Side-chain swaps in a minibinder for a CarD-like domain

The target is the CarD-like/TRCF RNAP-interacting domain-containing protein from a Xanthomonadales bacterium.

Target sequence: MTLSLGDPIHHPQHGIGTVQSIRKRSFSGPKGSKFAKLFFPREGLSMMVRESELADVIRKPIEKSVAQEVLAHISEWNGSTSEVWKTRANVQQRKLENGDPFALAEVYKAMVVRKEAGTLSGADRKHLSQSEQCLSEELAAALNKPMGKICTQMESAALN

Starting binder sequence: SNWKYRNTVRGIIVDEKDGKFKVFVYFPITIKIKVFDTLRQAMRWVREIIVEYDAPGVKVTYRKLN

A model of the two together, with the target as the first chain:
Amino acid sequence: MTLSLGDPIHHPQHGIGTVQSIRKRSFSGPKGSKFAKLFFPREGLSMMVRESELADVIRKPIEKSVAQEVLAHISEWNGSTSEVWKTRANVQQRKLENGDPFALAEVYKAMVVRKEAGTLSGADRKHLSQSEQCLSEELAAALNKPMGKICTQMESAALN
Amino acid sequence: SNWKYRNTVRGIIVDEKDGKFKVFVYFPITIKIKVFDTLRQAMRWVREIIVEYDAPGVKVTYRKLN
């Protein structure tokens, strides 16, 4: 993965960020190796990652056309979730950690459906909040729209 | 799952001259850095990392810059 100063990036837990610098650091050995310094404004978090390991940590943000497909996926996906809350929580946690926007859409849809049915567990509530936060942030950036409008669109899509 | 950071996560809190506390947390392939107004806030964030990553062996070193 090749990055330039100011490039947008996405982290599964920290959301949309930017490349602040790419510099050699001597603490990596006699010659040093290149590190990217990333900034994630939502949390005010900086992160340093060896350039060779960037693809294991981040991805590029999605494009507008993919964001539109993700919104459609919210309404079109009708998969079921386990009635056993621990099994369900494990599946949802893996999807959240992956950070794939289609997987996040599935978590979001599943949790909205359970909320409407009155079967939302404590862990479900946390996963609903996390999926909404992460997905709305990336969709808003890709579609160049306010997060509030995106959250409304996501809810409408999930409720059909 | 983040439980695999069993013995490699460590942190450094630097008391900077501007009165801020800069926290470095070292993970296997990343270094996470945040700046706080108070030591209490910095320590709270470190505790949150210990809980989130199930890393009870996290070592934190305090260093003051003059």

All structures and effects on binding described here are computed, and none has been tested by experiment.

The first variant swaps the binder's S to K at position 1 and K to G at position 34. The model suggests that this leaves affinity far lower than before, and no reliable pose emerges. S1 only grazes the target's E97, but K34, in the binder's third strand, hydrogen-bonds to the backbone of target E43 and rests against L45. Glycine has no side chain to offer and tends to loosen a strand, making it the likelier cause.

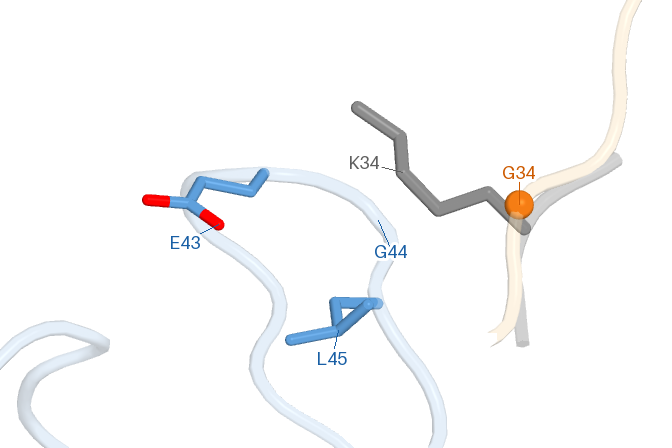
K to G at position 34, laid onto the earlier pose near target E43, G44 and L45, with the old side chain gray, the new one orange and the target blue. Each close-up shows one of several predicted models, with close polar atoms joined by dashes; the discussion ignores those that don't recur across predictions.

With I to T at position 33 and K to R at position 34, predicted binding appears unaffected, and the starting design stays. T33 keeps the backbone hydrogen bond to target S46 but gives up isoleucine's packing against S46 and M48. R34, long and positive like lysine, preserves the old contacts and adds packing against target E43. The backbone pairing seems able to survive a smaller side chain at 33.

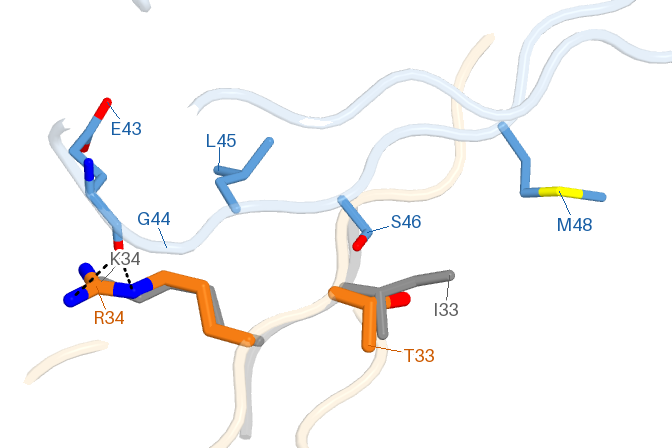
I to T at position 33 and K to R at position 34, with target E43 through S46 and M48.

The next variant combines S to Q at position 1, I to L at position 29, K to R at position 32 and K to R at position 34. In silico, its affinity declines relative to the starting design. L29 still lies against target E53 and V57, R32 still hydrogen-bonds to H14 and touches M47, and R34 keeps lysine's partners. Q1 loses only a marginal touch, so the contacts do not explain the decline.

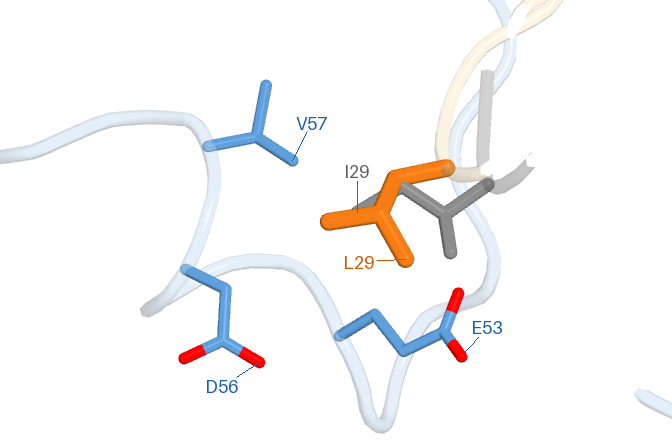
I to L at position 29, with target E53, D56 and V57.

Another variant carries S to K at position 1, I to F at position 31, I to N at position 33 and K to S at position 34. Its engagement with the target likely fades sharply, and the model cannot place it with confidence. Binder I31 and I33 pair through their backbones with target M48 and S46. Isoleucine favors strand geometry and asparagine much less so, while serine lacks lysine's reach, so several swaps may share the blame.

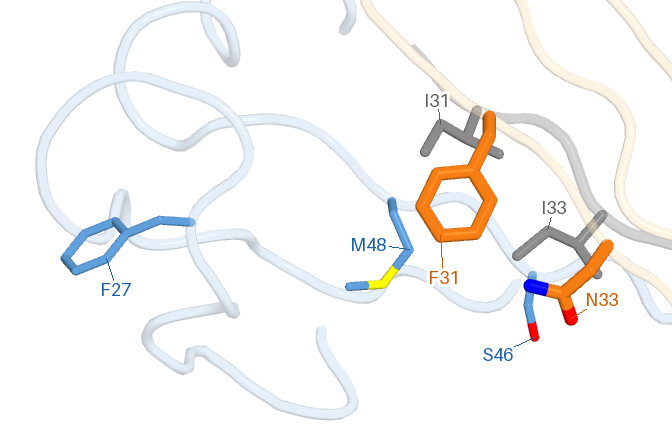
I to F at position 31 and I to N at position 33, with target F27, S46 and M48.

Versus the starting design, a variant with S to N at position 1 and I to D at position 31 is predicted to bind better. D31 keeps the backbone bond to target M48 and now packs against it, while N1 makes no lasting contact. In the binder's first helix, W3 meets target E97 and R6 forms a salt bridge with D56. These gains may outweigh the packing lost between binder I33 and target M48 and between binder W45 and target L45. Both swaps are carried forward in the best design so far.

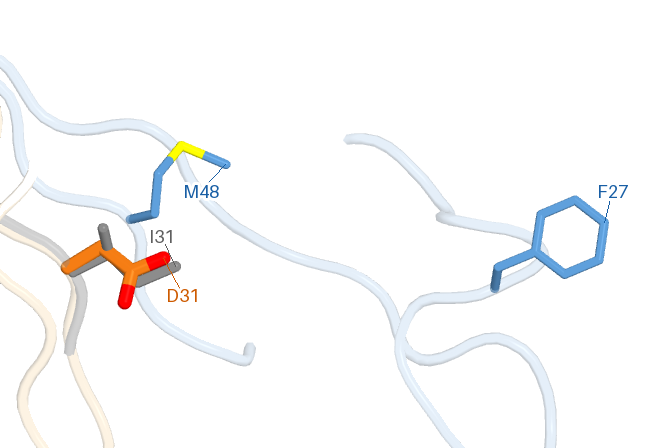
I to D at position 31, with target F27 and M48.

Next come W to I at position 3 and D to I at position 31. The model suggests that they leave affinity lower than before. I3 fails to hold target E97 as the broad tryptophan ring did, and I31 keeps the backbone bond to M48 without the packing. Binder I33 and W45 regain their earlier packing, but R6 loses its salt bridge and K32 its hydrogen bond to target Q13. The first helix's weakened hold is a plausible cause.

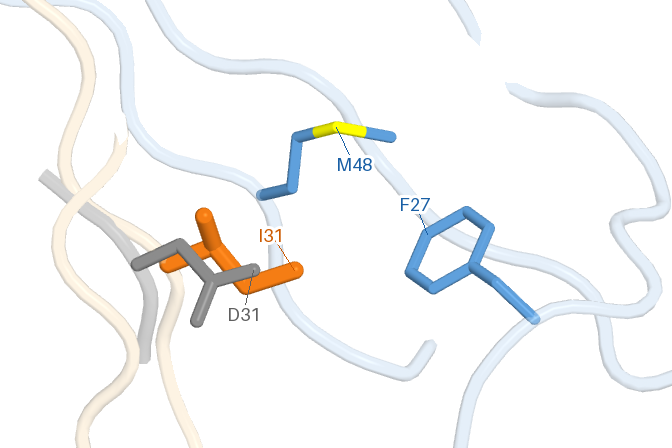
D to I at position 31, with target F27 and M48.

In the presence of K to Y at position 32, I to M at position 33, K to E at position 34 and Y to F at position 53, predicted binding appears greatly diminished, with no dependable pose. Binder K32 had hydrogen-bonded to target Q13 and H14 while lying along H14, L45 and M47, a fit that a rigid ring may not reproduce. E34 would bring negative charge near target E43, and F53 lacks the hydroxyl that presumably bonds to Q13.

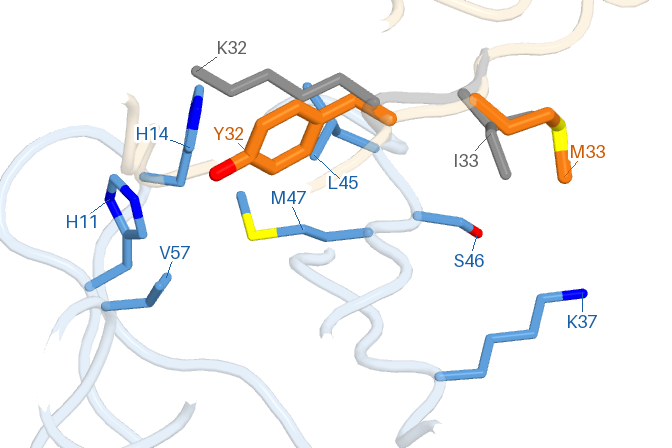
K to Y at position 32 and I to M at position 33, laid onto the earlier pose near target H14, L45, S46 and M47.

A further variant swaps K to H at position 34 and Y to L at position 53. Its computed affinity falls far below that of the best design so far, and its placement is uncertain. Histidine is shorter than lysine and mostly uncharged, so it may serve target E43 poorly. Leucine's side chain cannot replace the hydrogen bond from the binder's second helix to target Q13.

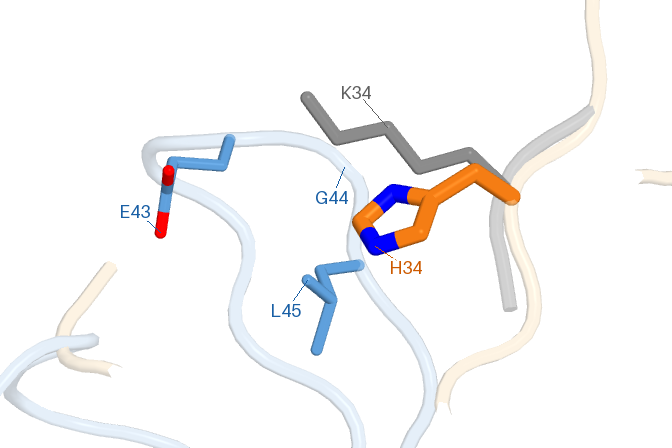
K to H at position 34, laid onto the earlier pose near target E43, G44 and L45.

With W to E at position 45 and Y to Q at position 53, engagement likely fades severely, and no convincing complex forms. Binder W45 only brushes target L45 in the best design so far, but a large aromatic residue may also support the binder's own fold. Glutamine can form hydrogen bonds, yet it lacks the ring and reach with which Y53 meets target Q13.

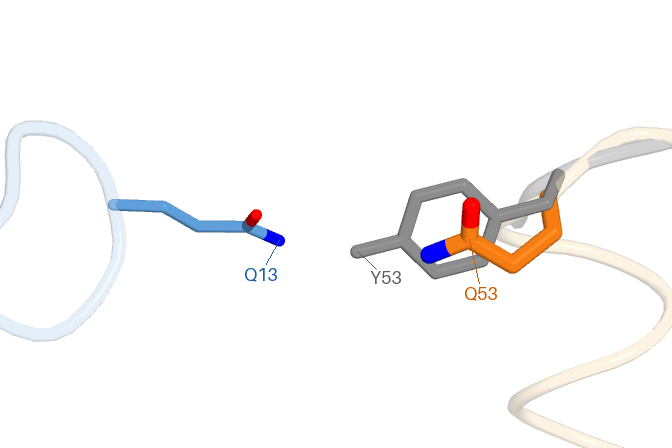
Y to Q at position 53, laid onto the earlier pose near target Q13.

The following variant has R to S at position 6, D to P at position 31, K to N at position 32 and Y to K at position 53. It is expected to bind far worse than the best design so far, and it has no trustworthy pose. Serine cannot form the salt bridge to target D56, and asparagine is short for the surface K32 covers. Proline lacks a backbone amide hydrogen and could disrupt pairing with target M48. Any of these might be enough.

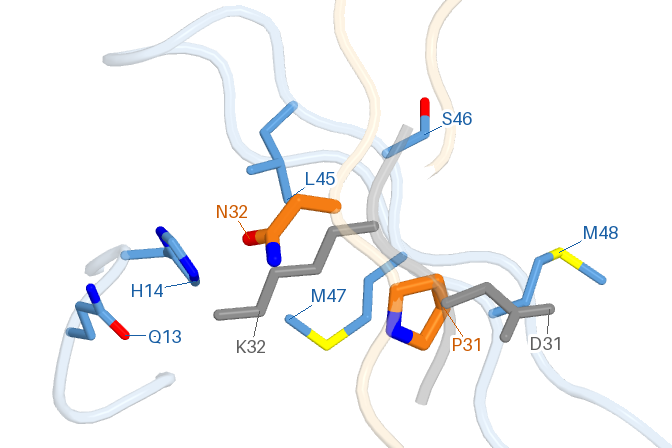
D to P at position 31 and K to N at position 32, laid onto the earlier pose near target Q13, H14 and L45 through M48.

For I to G at position 29 with Y to W at position 53, the model suggests much lower affinity and settles on no clear pose. Binder I29 sits in a loop against target E53 and V57, and glycine removes that nonpolar cover. Tryptophan keeps position 53 aromatic, but its bulk and differently placed donor may not suit target Q13.

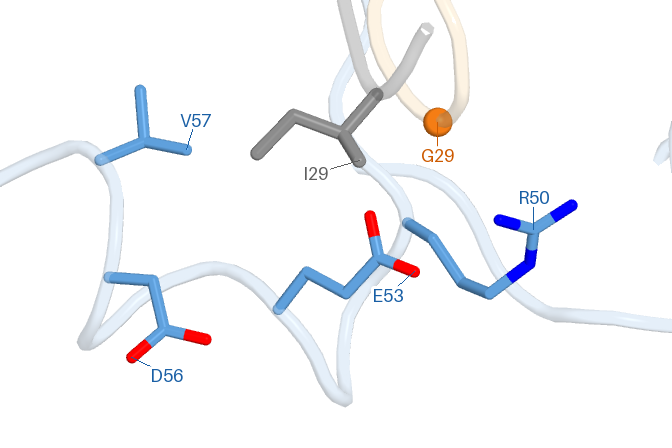
I to G at position 29, with target R50, E53, D56 and V57.

In the presence of W to Y at position 3, Y to F at position 26, D to I at position 31 and E to F at position 52, predicted binding appears enhanced. Y3 keeps a ring against target E97, and position 26 has no lasting target contact before or after. I31 retains the backbone bond and packs against both M48 and F27, nonpolar target residues that suit it. F52 trades a hydrogen bond to target Q13 for packing, while binder K34 loses its packing on E43.

All of these swaps pass into the best design so far, and none can be credited alone. Since restoring I31 earlier accompanied a decline, that loss may have owed more to the missing ring at position 3.

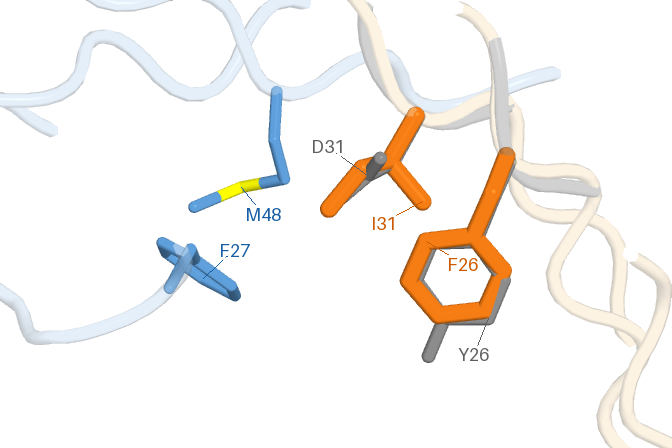
D to I at position 31 and Y to F at position 26, with target F27 and M48.

The next variant swaps K to N at position 34 and Y to S at position 53. In silico, its affinity drops below that of the best design so far. N34 merely skims target E43 and G44, losing the hydrogen bond and the packing on L45. S53 no longer holds target Q13, and binder K32 loses its bond to Q13 too. Both new side chains seem too short for their partners.

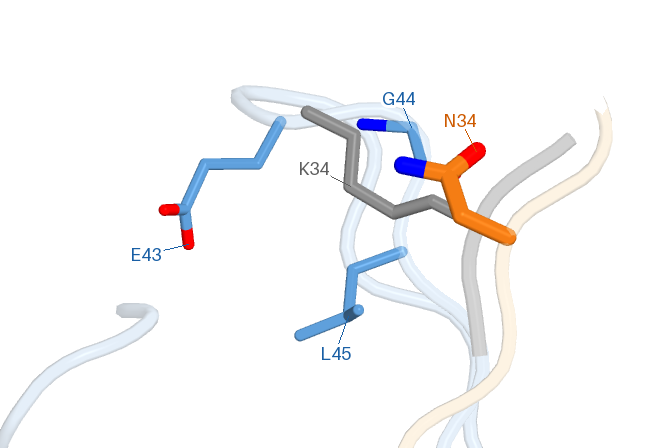
K to N at position 34, with target E43, G44 and L45.

With Y to W at position 3 and K to E at position 32, engagement likely remains steady, and the best design so far is unchanged. W3 covers target E97 as tyrosine did. E32 loses the bond to target Q13 but still hydrogen-bonds to H14 and packs against H14, L45 and M47. Histidine can donate or accept a hydrogen bond, which may explain why reversing the charge is tolerated.

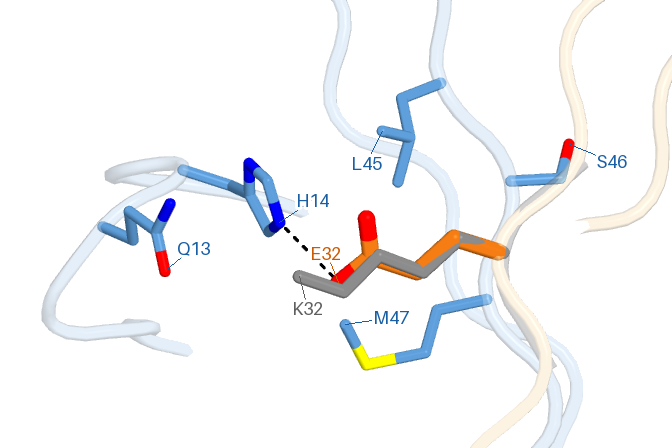
K to E at position 32, with target Q13, H14, L45, S46 and M47.

A variant with T to D at position 30, K to N at position 34, W to L at position 45 and Y to S at position 53 is predicted to bind far worse, with no credible pose. The swaps at 34 and 53 cost less on their own, which points to the added pair. Binder T30 nestles against target M47, V49 and V57, a nonpolar patch where charge would be costly. Leucine at 45 also offers less surface than tryptophan to target L45.

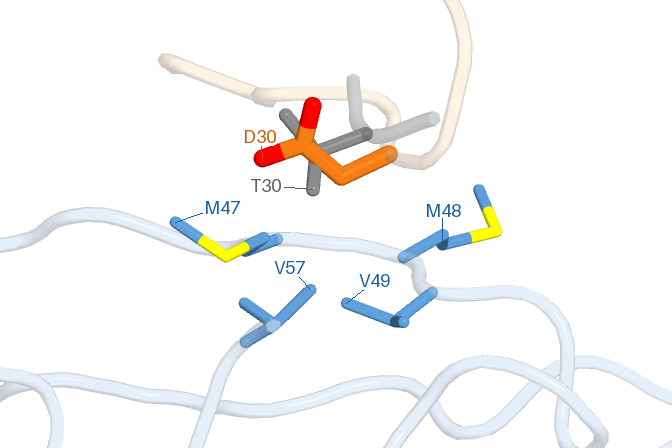
T to D at position 30, with target M47, M48, V49 and V57.

The model suggests that Y to S at position 3 with T to P at position 30 leaves affinity far lower than before. S3 lets go of target E97, and P30 touches M47 but no longer V49 or V57. Binder I33 regains target M48, but K32 and F52 both lose Q13, and K32 stops packing against H14. Proline may distort the strand enough to shift these other contacts.

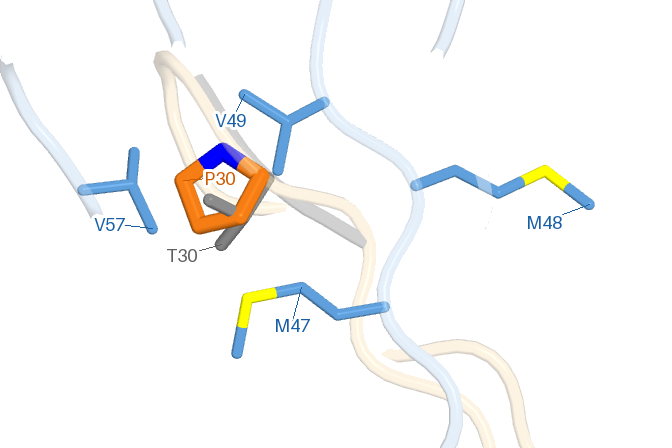
T to P at position 30, with target M47, M48, V49 and V57.

With I to M at position 29, T to R at position 30, I to L at position 31 and K to P at position 34, predicted binding appears severely diminished, and the pose is unresolved. Arginine would crowd a large charged group into the target's M47, V49 and V57 patch, while proline could break the strand beside target E43. The swaps at 29 and 31 remain nonpolar, and their effects cannot be separated from the rest.

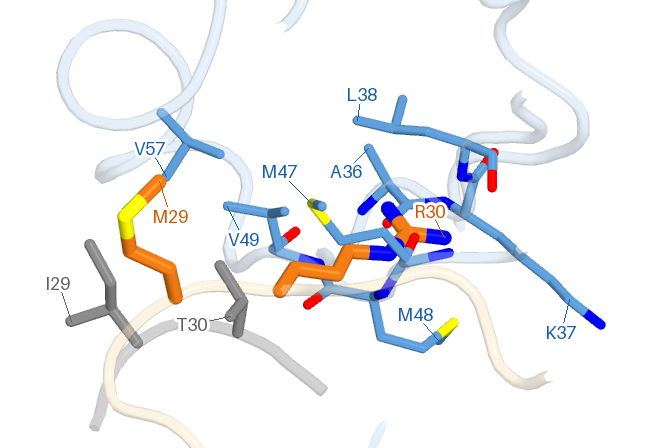
I to M at position 29 and T to R at position 30, laid onto the earlier pose near target K37, M47, M48, V49 and V57.

The best design overall differs from the start by N1, Y3, F26 and F52, with position 31 back to isoleucine. It has a confidently modeled interface and is predicted to bind far better than the starting design.

Final binder sequence: NNYKYRNTVRGIIVDEKDGKFKVFVFFPITIKIKVFDTLRQAMRWVREIIVFYDAPGVKVTYRKLN

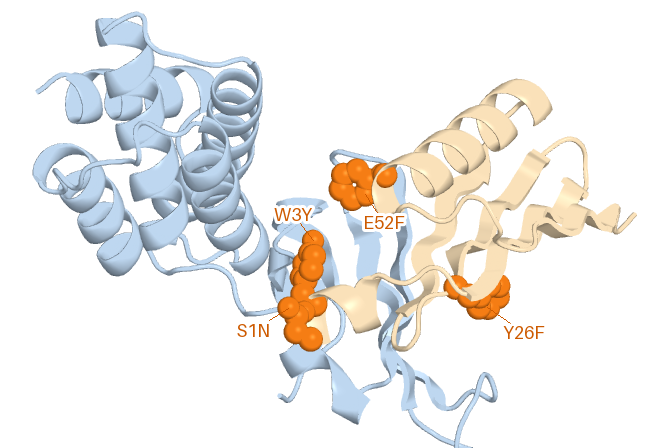
The final complex, with the target pale blue, the binder pale orange and the side chains that differ from the start as orange spheres.

The predictions favor a binder whose third strand pairs with the target's backbone at S46 and M48, through positions 33 and 31. Isoleucine serves at both, although aspartate at 31 and threonine at 33 are accommodated. The favored side chains nearby are isoleucine at 29 against target E53 and V57, a compact threonine at 30 against M47, V49 and V57, lysine or glutamate at 32 for H14, and lysine or arginine at 34 for E43 and L45.

From the binder's helices, the predictions favor an aromatic ring at 3 against target E97, arginine at 6 for D56, tryptophan at 45 by L45, and phenylalanine at 52 with tyrosine at 53 around Q13. They disfavor glycine or proline along positions 29 to 34, charge at 30, short side chains at 34 and any of the tested replacements for Y53. Because every variant combines swaps, each of these preferences remains an inference.